Designing a nanobody against an OmpR/PhoB-type domain

The target, an OmpR/PhoB-type domain-containing protein from Chloroflexota, has this sequence: MNINELDLLQSLMQQLGAVIAYSRLKQKAWGDTVVTDAAVHMAIRRLHKKLNCSNRKVRLIRDHRGIGYSLSIP

The starting nanobody has this sequence: QVQLQESGGGLVQAGGSLRLSCAASGSIDDDGITTWYRQAPGKQREWVATMFSEDFMVYASSVEGRFTLSRDNAKNTVYLQMNSLKPEDTAVYYCNLNQNGEEYWGQGTQVTVSS

The predicted pose of the binder on its target:
């Protein structure tokens, strides 16, 4: 797991169940570096694949389109 | 129906170490998600660390580098090794297991770190 994926996961775990805005996730994982939404979505996609290795029936990370992401442990 | 029992808490001086155990009364599935939380008096419960699998663990930034998760599947037990303990680590530590659509909690174990 790379450092951006780890920072995203930590951010989502700190506020389980809460929707974390795209802009906040960008700031947490990339700081002041300007990144595209595509970079965030790719990092979340990789993270989701790693989380889904053991729990296929439950989607842990949800995309709240236009707003952000949340992580729930069912 | 799984029952969880935490153990290994106690009083320790700052800089010391403790190993917490979370023993399950039944099997912890490969896709079982084990989480440690802690709660200090007057504070909200705080996430500490989660094991998604034996090879995939994540830690809160406040404990990263000091705490380590591990599992012994033969004993149905998950461990939290806590090193370089600080007074701010003082709390009741709770083990949580999510598997098969069910959530299980232990009763908690007190960790007290004196300066």
């Amino acid at each position: 797991m790379n450092i951006n994926e780890l920072d995203l996961l930590q951010s989502l775990m700190q506020q389980l169940g809460a929707v974390i805005a795209y802009s906040r996730l960008k700031q947490k994982a990339w700081g002041d570096t300007v990144v595209t939404d595509a970079a965030v979505h790719m990092a979340i996609r990789r993270l989701h694949k790693k989380l889904n290795c053991s729990n296929r029936k439950v989607r842990l990370i949800r995309d709240h389109r236009g707003i952000g992401y949340s992580l729930s442990i069912p | 129906q799984v029952q969880l029992q935490e153990s290994g808490g106690g009083l320790v001086q700052a800089g010391g170490s403790l190993r917490l155990s979370c023993a399950a009364s039944g099997s912890i599935d490969d896709d079982g998600i084990t989480t440690w939380y802690r709660q200090a008096p007057g504070k909200q419960r705080e996430w500490v660390a989660t094991m998604f699998s034996e090879d995939f663990m994540v830690y809160a930034s406040s404990v990263e580098g000091r705490f380590t998760l591990s599992r012994d599947n033969a004993k149905n037990t998950v461990y939290l090794q806590m090193n370089s303990l600080k007074p701010e680590d003082t709390a009741v530590y709770y083990c949580n297991l999510n598997q098969n659509g069910e959530e299980y909690w232990g009763q908690g174990t007190q960790v007290t770190v004196s300066s």

The site on the target includes Leu9, Gln10, Met13, Gln14, Lys50 and Leu51 in helices, and Met1, Leu60 and Ile73 in loops. The nanobody meets it with its three variable loops, CDR1, CDR2 and CDR3, and with part of its framework. Residues are numbered sequentially along each chain, not by an antibody scheme. All structures and binding outcomes here are predictions from a computed interface, not measurements.

The first trial changes Ser53 to Ala in CDR2, where the serine grazes target Ser54. Through this substitution, predicted affinity rises. Alanine makes the same light contact, while binder Ser61 gains a backbone hydrogen bond with target Gln14. The local contacts do not explain the gain. Ala53 is carried forward.

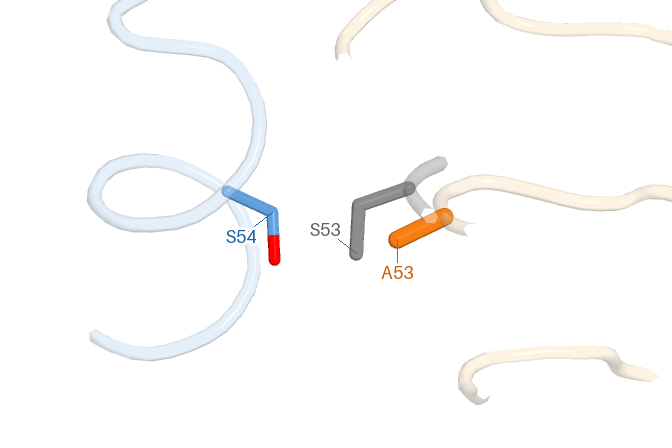
Ser53 to Ala near target Ser54, with the old side chain gray, the new one orange and target residues blue. These views use one predicted model apiece and draw its polar contacts as dashes; the text follows the consensus of the predictions, so the two can differ.

The next trial changes Thr35 to Arg in CDR1, at the edge of target Ile73. The complex is predicted to be far weaker than with the best design so far, and no reliable binding arrangement emerges. A long, charged side chain probably fits poorly beside this hydrophobic residue. Thr35 stays.

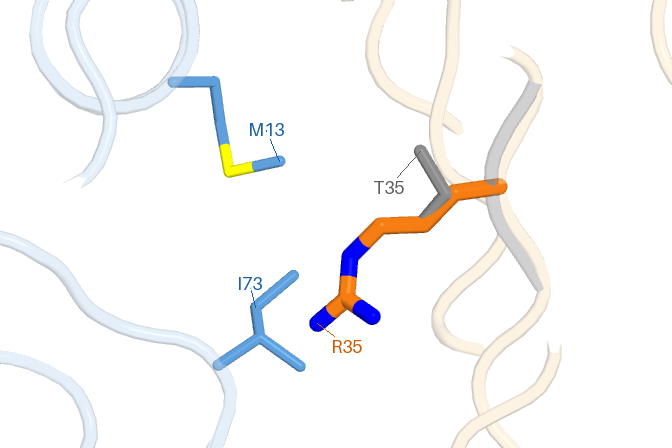
Thr35 to Arg, with target Met13 and Ile73.

Also in CDR1, Asp31 lightly touches target Ser54 and Asn55, and a trial changes Asp31 to Leu. With leucine in place, the target is predicted to be engaged less well. Leucine finds no lasting partner, and binder Tyr37 loses its packing against target Leu16. This polar spot may offer a hydrophobic side chain little, and Asp31 is retained.

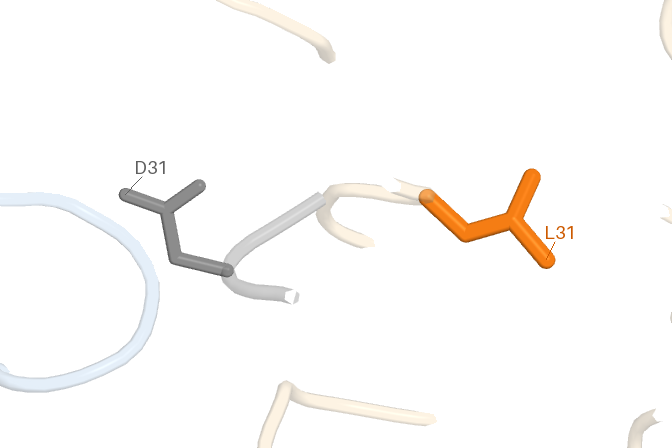
Asp31 to Leu, with no target residue near enough to draw.

Val58 to Leu alters a CDR2 residue that rests against target Leu9 and Gln10. In predicted binding, this makes the binder far inferior to the best design so far, with no dependable placement on the target. Both residues are hydrophobic, so shape is the likely issue: leucine reaches farther and branches later than valine. Val58 stays.

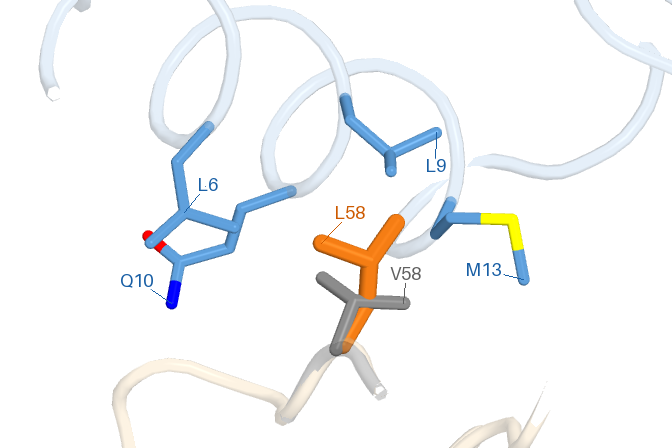
Val58 to Leu, with target Leu6, Leu9, Gln10 and Met13.

Asp30 to Ser changes a CDR1 residue with no persistent target contact. Predicted affinity holds about steady. Serine makes no lasting contact either, which suggests that the charge here matters little. The substitution is not adopted.

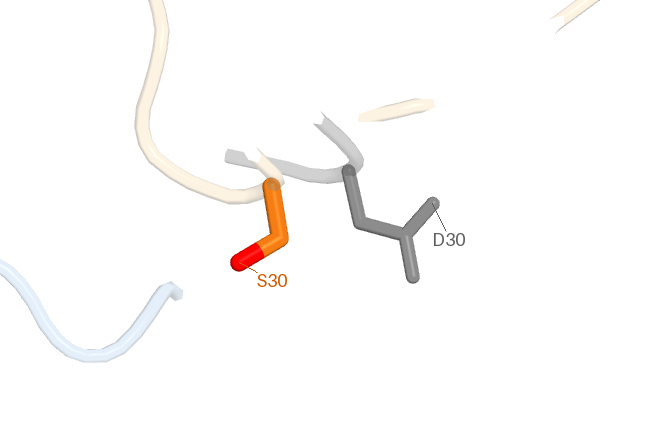
Asp30 to Ser, with no target residue within drawing range.

The following trial pairs Asp31 to Glu, near target Ser54 and Asn55, with Val58 to Ala, against target Leu9 and Gln10. The modelled complex is much weaker than with the best design so far, and its arrangement is uncertain. Alanine would remove packing surface from the helix, although the longer acid at position 31 may also contribute. Neither is kept.

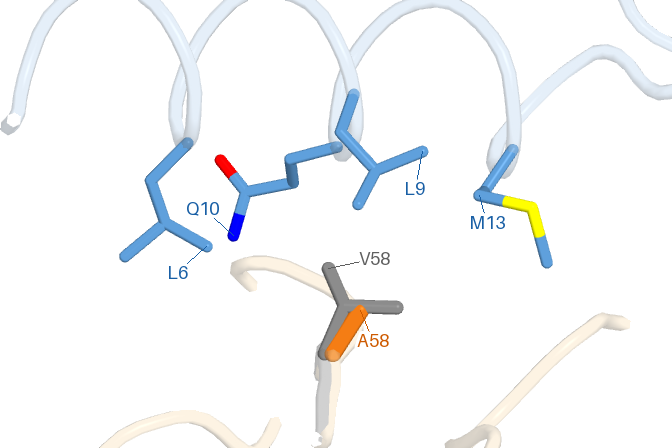
Val58 to Ala, with target Leu6, Leu9, Gln10 and Met13.

Phe52 to Leu and Phe56 to Leu replace two aromatic rings in CDR2. The first lies against target Leu9, Met13 and Leu51, and the second against target Met1, Leu9, Lys50 and Leu51. With both leucines in place, predicted engagement is far worse, and no convincing complex forms. Hydrophobic character alone is evidently not enough, though the loss cannot be assigned to either position. Both are discarded.

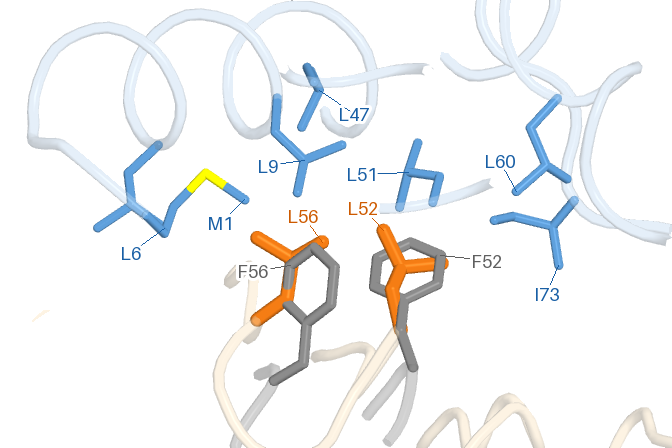
Phe52 to Leu and Phe56 to Leu, with target residues including Met1, Leu9, Leu51 and Leu60.

Another trial combines Phe52 to Leu with Thr50 to Tyr, both at CDR2 positions that contact target Met13. The pair is predicted to make the binder far inferior, again without a reliable placement. Tyrosine may crowd the methionine, while leucine may underfill the space that the ring occupies. Thr50 and Phe52 stay.

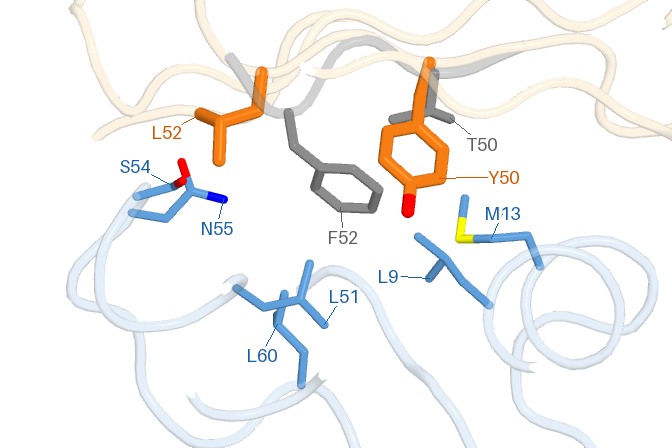
Phe52 to Leu and Thr50 to Tyr, with target residues including Leu9, Met13 and Leu51.

Next come Phe56 to Ile and Gly101 to Glu. The CDR2 phenylalanine contacts target Met1, Leu9, Lys50 and Leu51, while the CDR3 glycine has no regular partner. Through these substitutions, predicted affinity rises greatly. Ile56 keeps all those contacts except target Leu9, and Glu101 brushes target Lys57 and Pro74. Binder Ile33 gains packing against target Leu60, and binder Asn98 gains backbone and side-chain hydrogen bonds with target Arg56. Binder Tyr37 and Ser61 release target Leu16 and Gln14, so those contacts appear dispensable.

The smaller isoleucine may let the nanobody settle differently, and glutamate may suit the positive charge nearby, but this trial cannot divide the credit. Both are carried forward alongside Ala53.

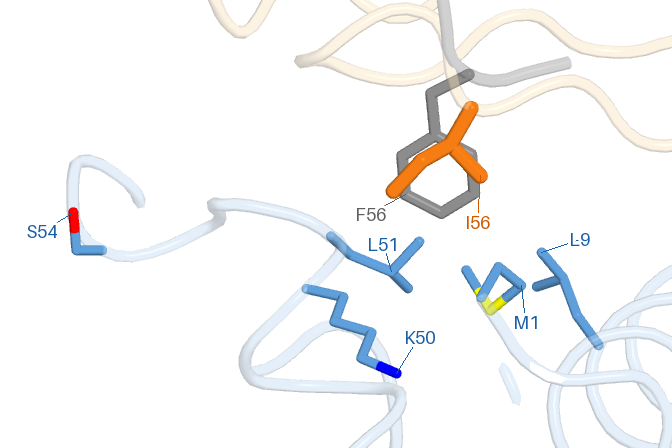
Phe56 to Ile, with target Met1, Leu9, Lys50, Leu51 and Ser54.

Ala53 to Ser and Ile56 to Phe restore two starting residues in CDR2. The alanine now grazes target Leu51 and Asn52, and the isoleucine sits against target Met1, Lys50 and Leu51. The complex is predicted to be far weaker than with the best design so far. Ser53 has no steady contact, and Phe56 regains target Leu9 but loses Lys50. The contact of binder Ile33 with target Leu60 disappears, as do the bonds from binder Asn98 to target Arg56. Glu101 is still present, so it cannot sustain those contacts without the CDR2 changes. Ala53 and Ile56 remain.

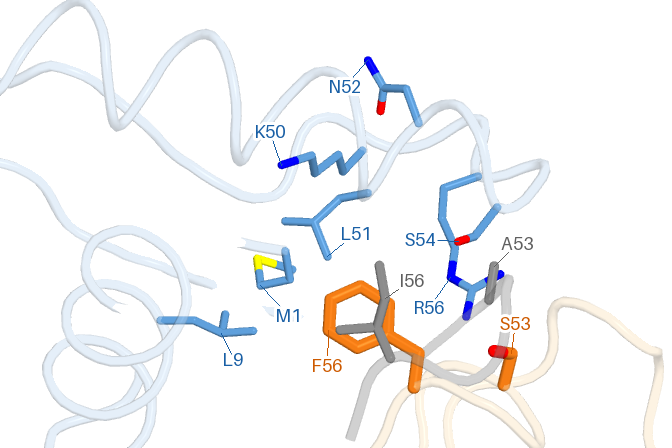
Ile56 to Phe and Ala53 to Ser, with target residues including Met1, Leu9, Lys50, Leu51 and Asn52.

Ile33 to Val and Thr35 to Ser each trim a carbon from CDR1. The isoleucine nestles against target Arg56, Leu60 and Ile73, and the threonine just reaches target Ile73. With both in place, the target is predicted to be engaged less well. Val33 retains only target Ile73, Ser35 has no lasting contact, and binder Asn98 loses its hydrogen bonds to target Arg56 and the backbone of Pro74. The fuller side chains probably steady the packing on which those bonds depend, and both are retained.

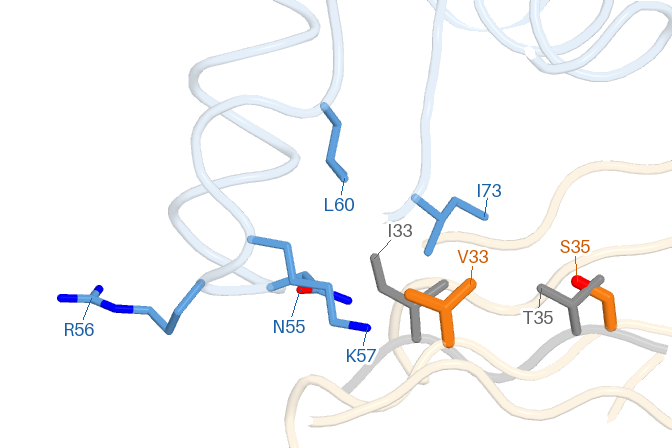
Ile33 to Val and Thr35 to Ser, with target residues including Arg56, Leu60 and Ile73.

Ile33 to Asp puts a charge at the same position, facing target Arg56, Leu60 and Ile73. In predicted binding, this makes the binder far inferior, with no trustworthy arrangement. An acid beside an arginine can look attractive, but here it probably sacrifices hydrophobic packing and is costly to shield from water. Ile33 stays.

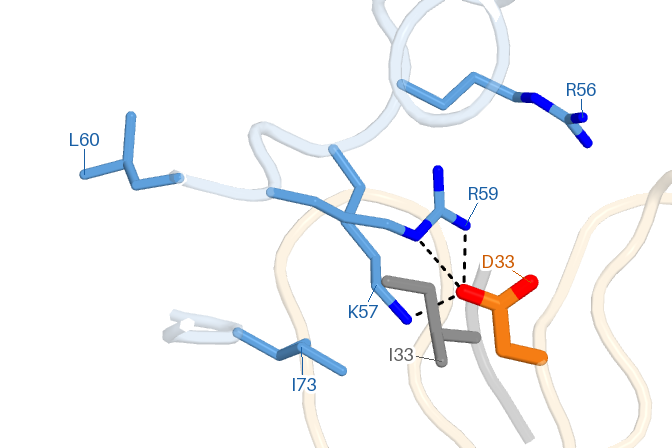
Ile33 to Asp, with target Arg56, Lys57, Arg59, Leu60 and Ile73.

Ala53 to Ile is tried with Tyr59 to Arg, both in CDR2. The alanine lightly contacts target Leu51 and Asn52, and the tyrosine's backbone hydrogen-bonds to target Gln10. Through this pair, predicted affinity falls. Ile53 packs against target Cys53 and Arg59 of the binder keeps the backbone bond, but binder Glu64 and Asn98 lose their bonds to target Gln10 and Arg56, respectively. Either larger reach or added charge could disturb the fit, and the new contact does not appear to compensate. Neither is adopted.

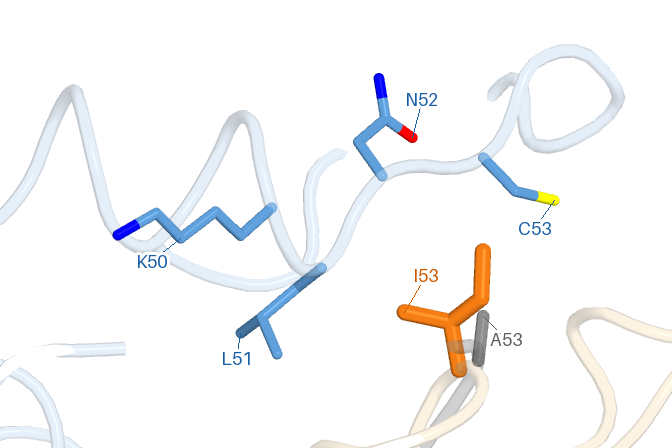
Ala53 to Ile, with target Lys50, Leu51, Asn52 and Cys53.

Phe52 to Trp enlarges the ring lying among target Leu9, Met13, Leu51 and Leu60, while Tyr59 to Ser shrinks the residue whose backbone bonds to target Gln10. The modelled complex is much weaker than with the best design so far and has no well-defined placement. Tryptophan may be too bulky for this patch, though the serine could share the blame. Both are dropped.

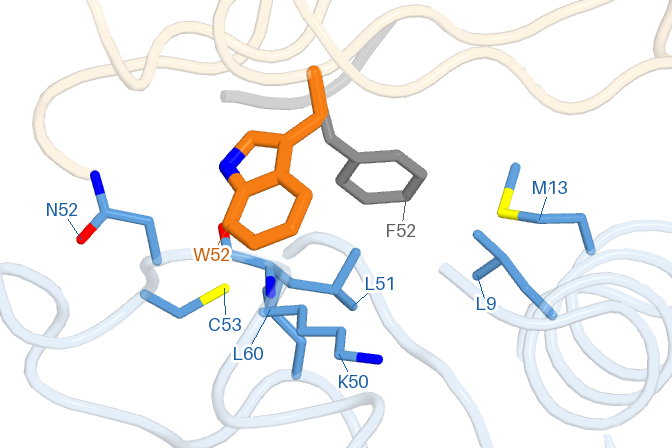
Phe52 to Trp, with target residues including Leu9, Met13, Leu51 and Leu60.

Val58 to Arg is paired with Tyr59 to Phe. The valine now contacts target Leu6, Leu9 and Gln10, next to the tyrosine's backbone bond with that glutamine. With these in place, predicted engagement is far worse, and the binding arrangement is unresolved. Phenylalanine removes only a hydroxyl, so the likelier cause is a long, charged arginine pressed against two leucines. Neither is kept.

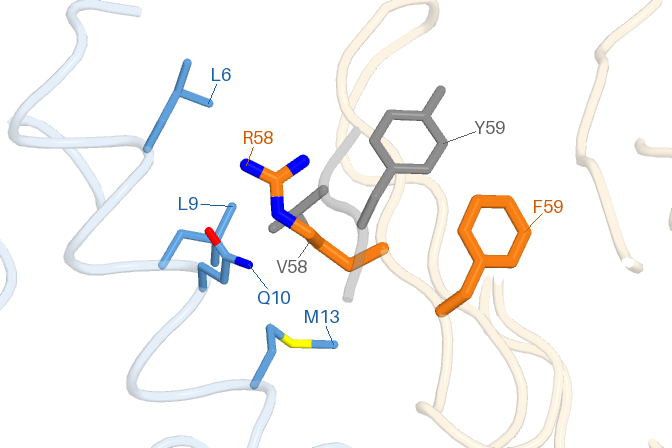
Val58 to Arg and Tyr59 to Phe, with target Leu6, Leu9, Gln10 and Met13.

Phe52 to Val and Glu101 to Phe alter CDR2 and CDR3 together. The ring covers target Leu9, Met13, Leu51 and Leu60, and the glutamate skims target Lys57 and Pro74. The pair is predicted to make the binder far inferior, with no credible placement. Valine probably cannot span the hydrophobic patch, and losing the acid near a lysine may add to the cost. Both are set aside.

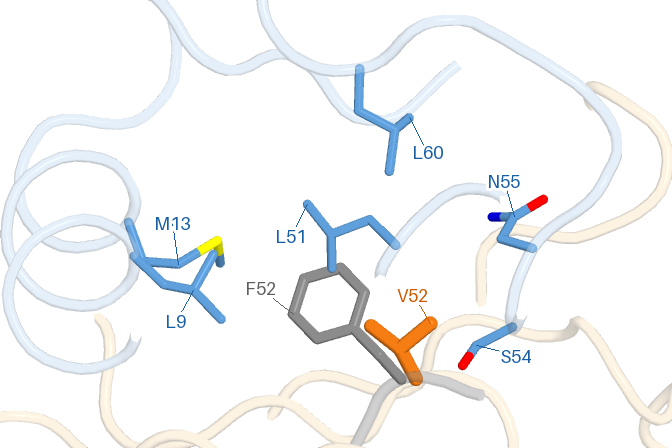
Phe52 to Val, with target residues including Leu9, Met13, Leu51 and Leu60.

Glu54 to Leu and Tyr59 to Asn both lie in CDR2. The glutamate has no steady target contact, and the tyrosine bonds through its backbone to target Gln10. Through these substitutions, predicted affinity falls. Leu54 finds no partner and Asn59 preserves the backbone bond, so the contacts leave the decline unexplained. Neither is carried forward.

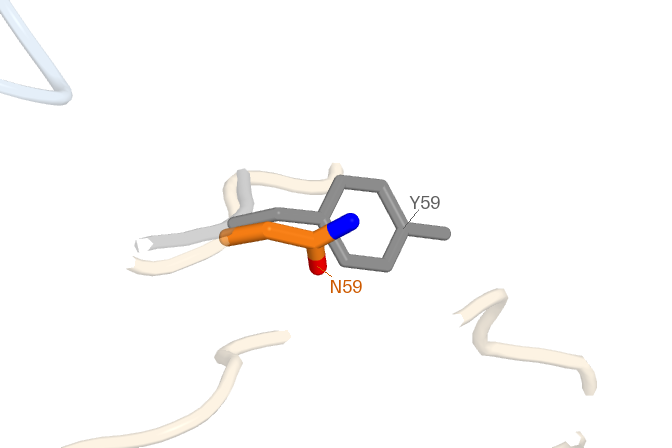
Tyr59 to Asn, with no target residue close enough to show.

The best design overall carries Ser53 to Ala, Phe56 to Ile and Gly101 to Glu. It is predicted to bind far better than the starting nanobody, with moderate confidence in the modelled interface. Its sequence is: QVQLQESGGGLVQAGGSLRLSCAASGSIDDDGITTWYRQAPGKQREWVATMFAEDIMVYASSVEGRFTLSRDNAKNTVYLQMNSLKPEDTAVYYCNLNQNEEEYWGQGTQVTVSS

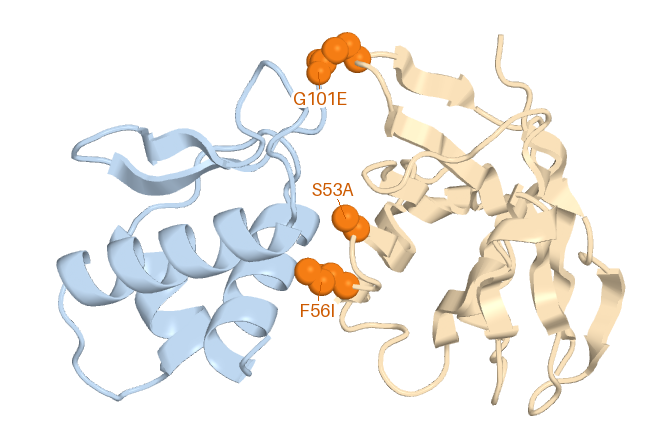
The whole final complex, with the target pale blue, the binder pale orange and side chains that differ from the start shown as orange spheres.

Against this target, the predictions favor closely fitted hydrophobic side chains. Binder Phe52 spans target Leu9, Met13, Leu51 and Leu60, and every variant replacing it fares far worse, although each also carries another substitution. Compact Val58 suits target Leu6, Leu9 and Gln10, while Ile33 supplies the nonpolar reach for target Arg56, Leu60 and Ile73. Binder Trp47 and Thr50 add packing around target Met13. Ile56, against target Met1, Lys50 and Leu51, is favored in combination with a small Ala53 and an acidic Glu101.

Hydrogen bonds border this packing. Binder Glu64 and the backbone of Tyr59 hold target Gln10, the backbone of binder Asp31 meets target Arg56, and binder Asn98 links target Arg56 and the backbone of Pro74. The predictions favor preserving these bonds and avoiding charge at binder positions 33, 35 and 58, changes of size at 52 and 58, trimming of 33 and 35 together, and hydrophobic substitutions at 31 or 54, where they find nothing to pack against.